Reading a nanobody's interface with PdeM

The binder covers a surface made of several strands and their neighboring loops, where leucines and isoleucines lie among polar and charged side chains. The target is the ligase-associated DNA damage response endonuclease PdeM from Mesonia, or possibly one domain of it, and the binder is a nanobody. All structures and outcomes here come from computation, with none measured by experiment.

Target sequence: MITIKDQHFTPDASGVLFWENNKILLVADVHFGKIAHFRKYGSAVPSSAITVNFKKLDEAIKKYNPRKLIFLGDLFHSDYNQEFKLFEHWVKHQNCSILLIKGNHDIVHPSFFKKANLEVLPHLIIGDFYLTHKPEHKPNLFTLCGHLHPGYALSGLGRQKLRLPCFYQTENQMILPAFGTFTGLYLVKSMPNESVYVCTQNEVIKVQ

Starting nanobody: EVQLVESGGGLVQAGGSLRLSCVASGITIKDDAMAWYRQPPGNERDWVATITQRRTFYADSVKGRFTVSRDNAKNTLYLQMNSLEPEDTATYYCWDQRYEIWGQGTLVTVSS

Predicted starting complex, target first:
């Protein structure tokens, strides 16, 4: 559990962040459509991979039972594909309310968001927190964001390093790891007073 | 001129209710993310509630007791406050996120 400005947050191994006080599940950089894009252009990605992010989201929602789900940008890949139709059906069967903070790659036509009954905002201030896609300073507010795709290299047994997604907390922001599969990682160079929470398969480990 | 004007504050006994109003002029508040904040005497400004086009959010201290709402026809934001306690004593401000403007505030005093 992470405490920021008297609010309590639980980072999950899946890369979601649960805001306990408001029962909000925060998710960054899902990139729906990316898996179908790779398959269209000849990548050897199994057809079962198309549903992986929906299954991960369902598991996180079941675990935390949120009232609200907020996507912190880059929910969709830029190319049209069948995952968008899957998302529309998925949203309509959810009991929690769903809101999108628009990111760089969320260029899908606005009518799709209306058809899916999805509220879309460029950013949102809730209490002392500034919810946005990119790392961004807002005076007197703590930023919750994504975009960077932060990662950390853990030294394992032997001489190999394992590169894993992480939550990266500075003095004035928390950068969530990318949720979506097939995303690259930006290995963070944290300062001594900053915190890094690494997502392993089953748990989150604070390494700084 | 663009302004937000709060009203409905006053003195109320613990356990009582009040409804605050925030009337906007010079702008239309429909679809704006808006909020109520409060400043207890001698303390920092605290968040109370936020409303978007379709969603509401509440501080822990007011959940289940306060309700934020909006009347688009009257261009007015409301805060219904029930089960008031002395710690709810504060000056209450409305705020529009889009225009980043504050109202002048309305004082609520809750006596025990």

Numbering runs sequentially along each chain rather than by an antibody scheme. Each variant makes one edit to the template, the best binder so far.

Thr50, in the binder's CDR2, only grazes target Leu124, Ile125 and Ile126. Would Thr50→Val change how the template binds?

Prediction: Yes, it binds far more weakly. No reliable pose emerges. Valine is about the same size, so the lost hydroxyl may matter, although the contacts do not show why.

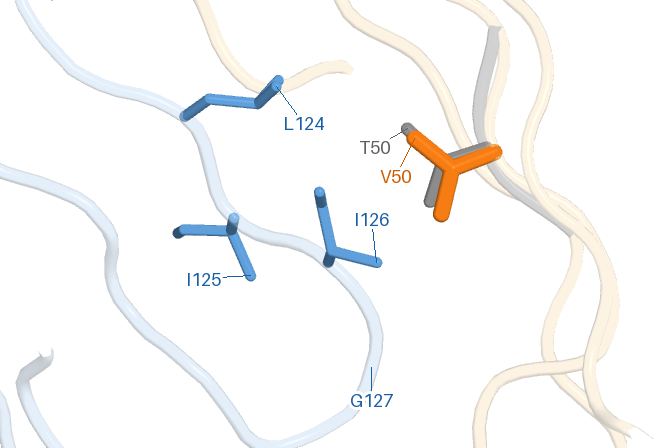
Thr50→Val overlaid on the template's pose near target Leu124 to Gly127, with the old side chain gray, the new one orange and target residues blue. Dashes in these pictures mark polar contacts in a single prediction; the text follows the consensus of the predictions, so the two can differ.

Thr56, also in CDR2, hydrogen-bonds through its backbone to target Lys68. What is the call on Thr56→Lys: keep, cut or indifferent?

Prediction: Keep; binding improves, and this variant becomes the template. Lysine makes the same backbone bond and adds no contact, leaving the gain unexplained.

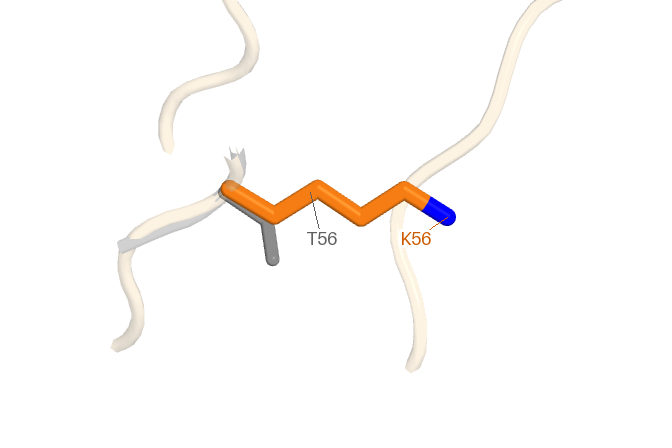
Thr56→Lys, with no target residue close enough to be drawn.

Tyr58 of CDR2 lightly brushes target Asn22. If Tyr58→Trp were adopted, would it be worth keeping?

Prediction: No, binding declines sharply. Tryptophan merely skims target Asn22 and Arg67, while binder Lys63 loses its hydrogen bond to the backbone of target Asn21. The larger ring may unsettle this edge of the interface.

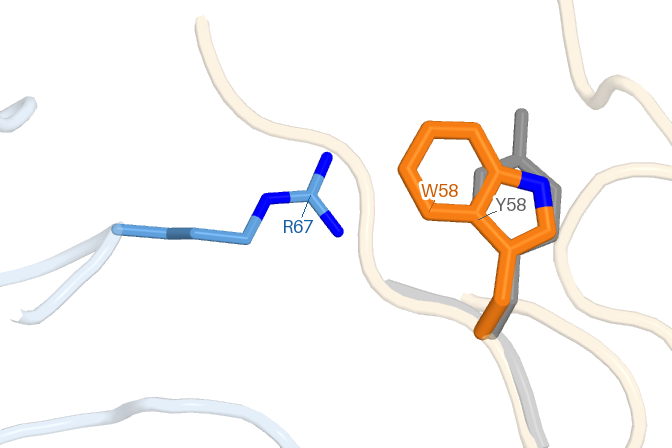
Tyr58→Trp beside target Arg67.

Phe57 of CDR2 rests against target Ile24, Lys68, Ile70, Leu124 and Ile126, a largely hydrophobic patch. Would ordering Phe57→Trp give a better binder?

Prediction: No, a much worse one. Tryptophan retains most of these neighbors but trades target Ile70 for Asn22. Its double ring is probably too bulky to settle as phenylalanine does.

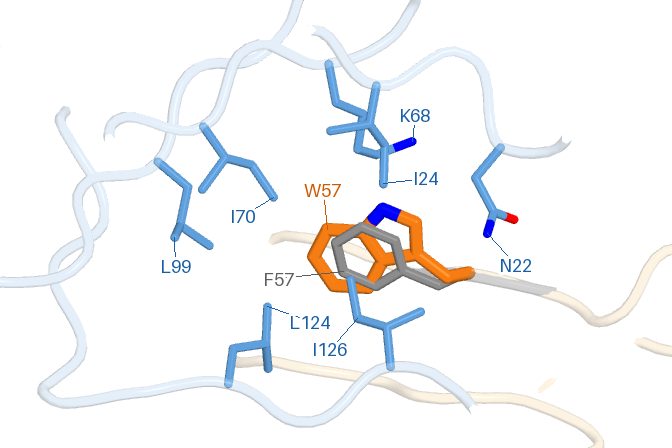
Phe57→Trp among target Asn22, Ile24, Lys68, Ile70, Leu99, Leu124 and Ile126.

With Phe57 on that same patch, would Phe57→Gln make any difference to binding?

Prediction: Yes, binding is far weaker. The nanobody takes a different pose, in which glutamine hydrogen-bonds to target Asn117 and the backbone of Lys92. A polar amide likely suits the greasy patch poorly, since burying it sheds water without supplying good bonding partners.

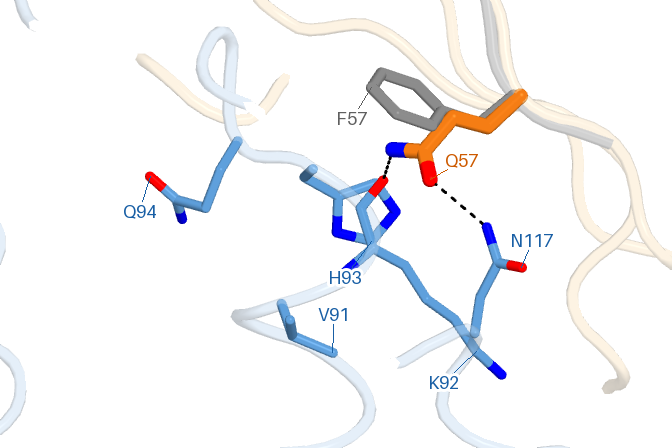
Phe57→Gln, with the template overlaid on the variant's pose, near target Val91 to Gln94 and Asn117.

Gln97, in the binder's CDR3, hydrogen-bonds to the backbone of target His123 and Ile125 and lies against both, as well as Leu124. Is Gln97→Ile one to keep, cut or shrug at?

Prediction: Cut; binding worsens greatly, and the model cannot place the binder with confidence. Isoleucine has no polar side-chain group, so it presumably leaves the target's backbone without a partner.

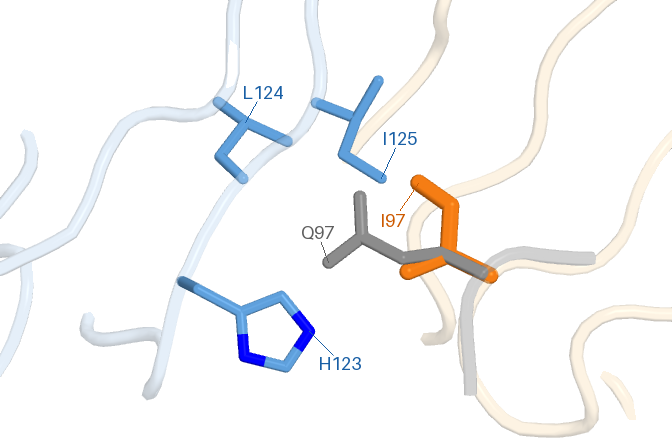
Gln97→Ile overlaid on the template's pose beside target His123, Leu124 and Ile125.

Would Gln97→Leu, replacing the same backbone-binding glutamine, be worth adopting?

Prediction: No, binding falls steeply, again without a dependable pose. Leucine is closer to glutamine in shape than isoleucine is, which suggests that the missing amide matters more than the branching.

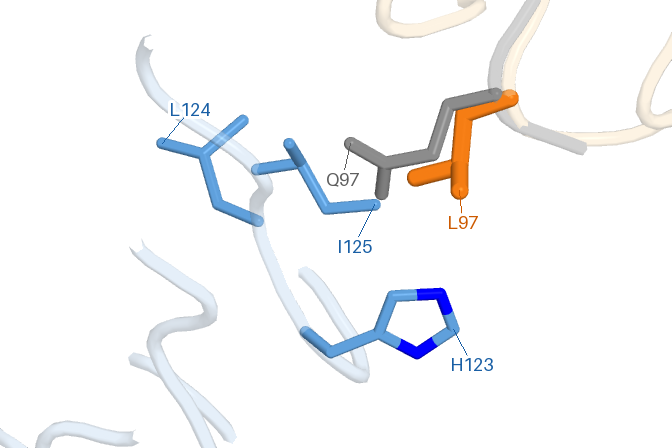
Gln97→Leu overlaid on the template's pose beside target His123, Leu124 and Ile125.

Thr52 of CDR2 hydrogen-bonds to target Glu119 and nestles against Leu121 and Leu124. Would Thr52→Lys make a better binder than the template?

Prediction: No, a far worse one, with no convincing pose. Lysine could in principle pair with the glutamate, but a long charged chain probably cannot fit where threonine tucks beside the leucines.

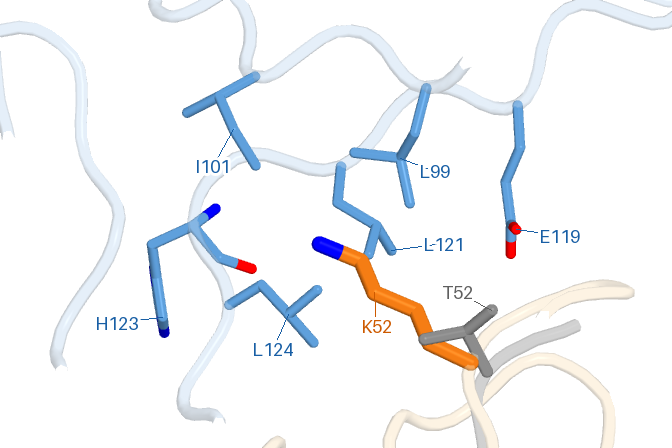
Thr52→Lys overlaid on the template's pose among target Leu99, Ile101, Glu119, Leu121, His123 and Leu124.

Ala33, in CDR1, just reaches target Leu124. Would the binder hold the target any differently with Ala33→Pro?

Prediction: Yes, more strongly, so Pro33 joins Lys56 in the template. Proline sits against target Leu121 and Leu124, and binder Arg54 gains packing with target Asn117. The compact nonpolar ring plausibly fills a small gap and may also stiffen the loop.

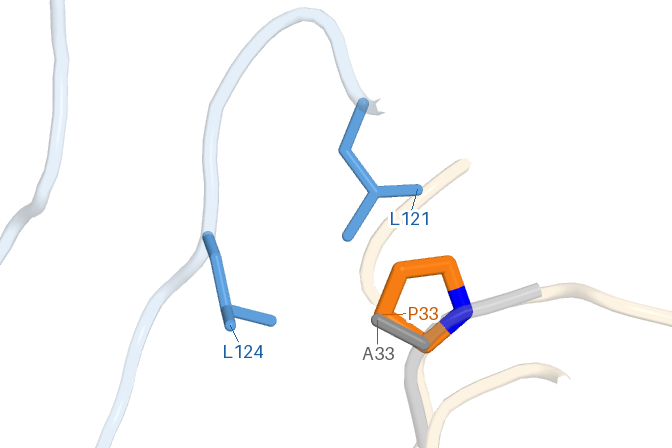
Ala33→Pro beside target Leu121 and Leu124.

Arg55 of CDR2 leans on target Ser97 and hydrogen-bonds to it and to the backbone of Ile98. Keep, cut or indifferent on Arg55→Met?

Prediction: Keep; binding improves greatly, and Met55 enters the template. The hydrogen bonds give way to packing against target Lys68, Ser97, Ile98 and Leu99, while binder Gln53 now rests on target Glu119. A flexible nonpolar chain likely suits this partly hydrophobic spot, and removing a positive charge near target Lys68 may also help.

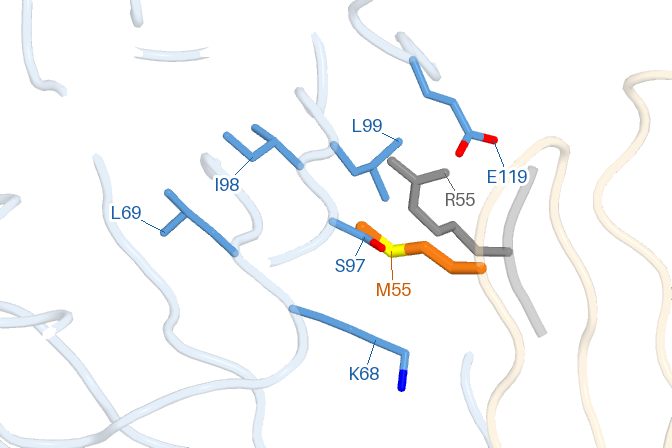
Arg55→Met among target Lys68, Leu69, Ser97, Ile98, Leu99 and Glu119.

Gln53 of CDR2 lies against target Glu119 and hydrogen-bonds to it through its own backbone. If Gln53→Arg were adopted, would it earn its place?

Prediction: Not especially; binding barely changes, and Gln53 stays. Arginine preserves both contacts and adds a hydrogen bond to the backbone of target Leu118, while binder Met55 reaches target Ile70. No salt bridge forms with the glutamate, and the added contacts apparently count for little.

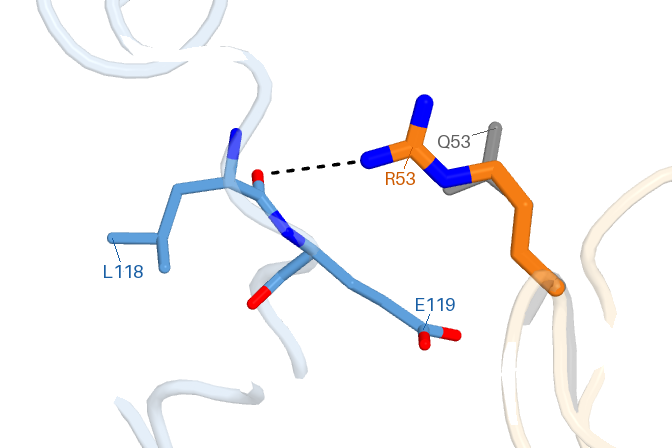
Gln53→Arg beside target Leu118 and Glu119.

Phe57 still covers target Ile24, Lys68, Ile70, Leu124 and Ile126. Would ordering Phe57→Met yield a better binder?

Prediction: No, an equivalent one, so Phe57 remains. Methionine touches target Asn22, Lys68 and Ile126. Nearby, binder Met55 picks up target Ile70, and the backbones of binder Arg54 and Tyr58 bond to target Ser97 and Asn22, respectively. A moderately sized hydrophobic chain seems sufficient, with its neighbors perhaps making up for lost packing.

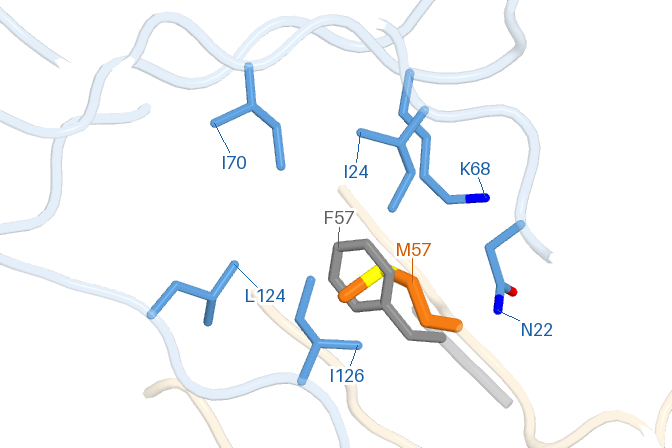
Phe57→Met among target Asn22, Ile24, Lys68, Ile70, Leu124 and Ile126.

Binder Pro33 sits against target Leu121 and Leu124. Would Pro33→Trp alter binding?

Prediction: Yes, it weakens it. Tryptophan touches both leucines and target Pro122, and binder Thr52 and Gln97 gain packing with target Leu121 and Ile125, respectively. However, Gln97 loses its hydrogen bonds to the side chain and backbone of target His123. The added bulk seems to disturb polar contacts worth more than the extra packing.

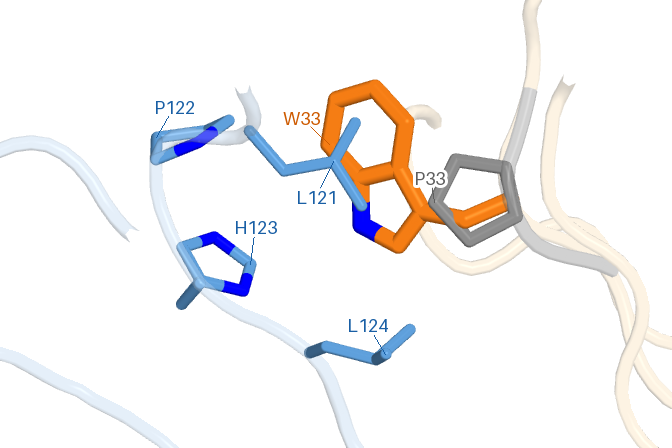
Pro33→Trp beside target Leu121, Pro122, His123 and Leu124.

Arg54 of CDR2 hydrogen-bonds to the side chain and backbone of target Asn117, bonds through its own backbone to Glu119, and presses against both residues. What is the call on Arg54→Lys?

Prediction: Indifferent; binding is flat, and the template keeps Arg54. Lysine retains the hydrogen bonds but loses the packing on target Asn117, while the backbone of binder Tyr58 gains a bond to target Asn22. Either long, positive hydrogen-bond donor appears to serve.

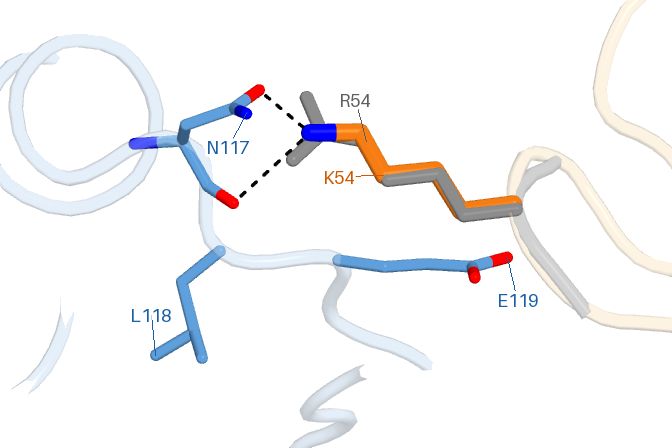
Arg54→Lys beside target Asn117, Leu118 and Glu119.

Binder Phe57 lies on the patch around target Ile24, Ile70 and Ile126. Would Phe57→Arg be worth keeping?

Prediction: No, binding declines drastically. The pose changes, and arginine meets target Lys92, hydrogen-bonding to its backbone and those of Gln94 and Cys96. The hydrophobic patch probably resists a buried charge, especially beside target Lys68.

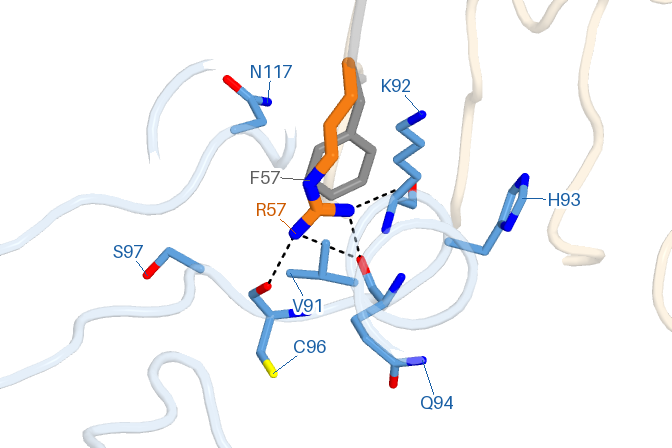
Phe57→Arg, with the template overlaid on the variant's pose, near target Val91 to Gln94, Cys96, Ser97 and Asn117.

The best design overall carries Thr56→Lys, Ala33→Pro and Arg55→Met. It is predicted to bind far better than the starting nanobody, with a confidently modelled interface.

Final nanobody: EVQLVESGGGLVQAGGSLRLSCVASGITIKDDPMAWYRQPPGNERDWVATITQRMKFYADSVKGRFTVSRDNAKNTLYLQMNSLEPEDTATYYCWDQRYEIWGQGTLVTVSS

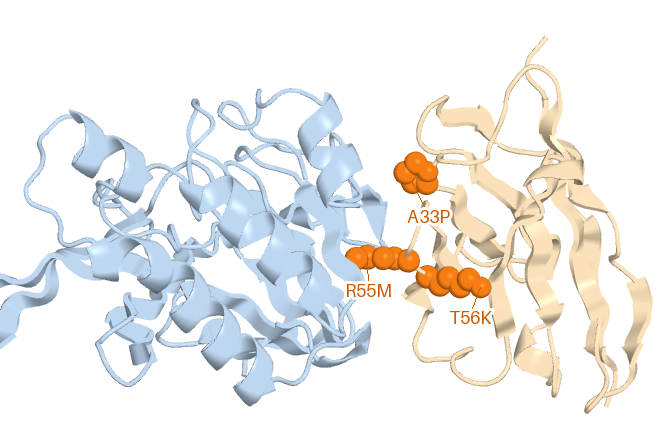
The final complex, with the target pale blue, the binder pale orange and side chains that differ from the start as orange spheres.

Against this target, the predictions favor well-fitted nonpolar side chains at three binder positions: compact proline at 33 against target Leu121 and Leu124, methionine at 55 against target Ile98 and Leu99, and phenylalanine or methionine at 57 on the patch around target Ile126. Binder Trp47 and Trp95 add packing along target Ile125 to Gly127, though neither is varied here.

They also favor keeping the binder's polar anchors: small Thr52 at target Glu119, arginine or lysine at 54 by target Asn117, and Gln97 on the backbone of target His123 and Ile125. Position 53 accepts glutamine or arginine, while Lys56 and Thr50 are preferred for reasons the contacts leave open. The edits to avoid, by these predictions, are tryptophan at 33, 57 or 58, glutamine or arginine at 57, lysine at 52, valine at 50, and nonpolar replacements for Gln97.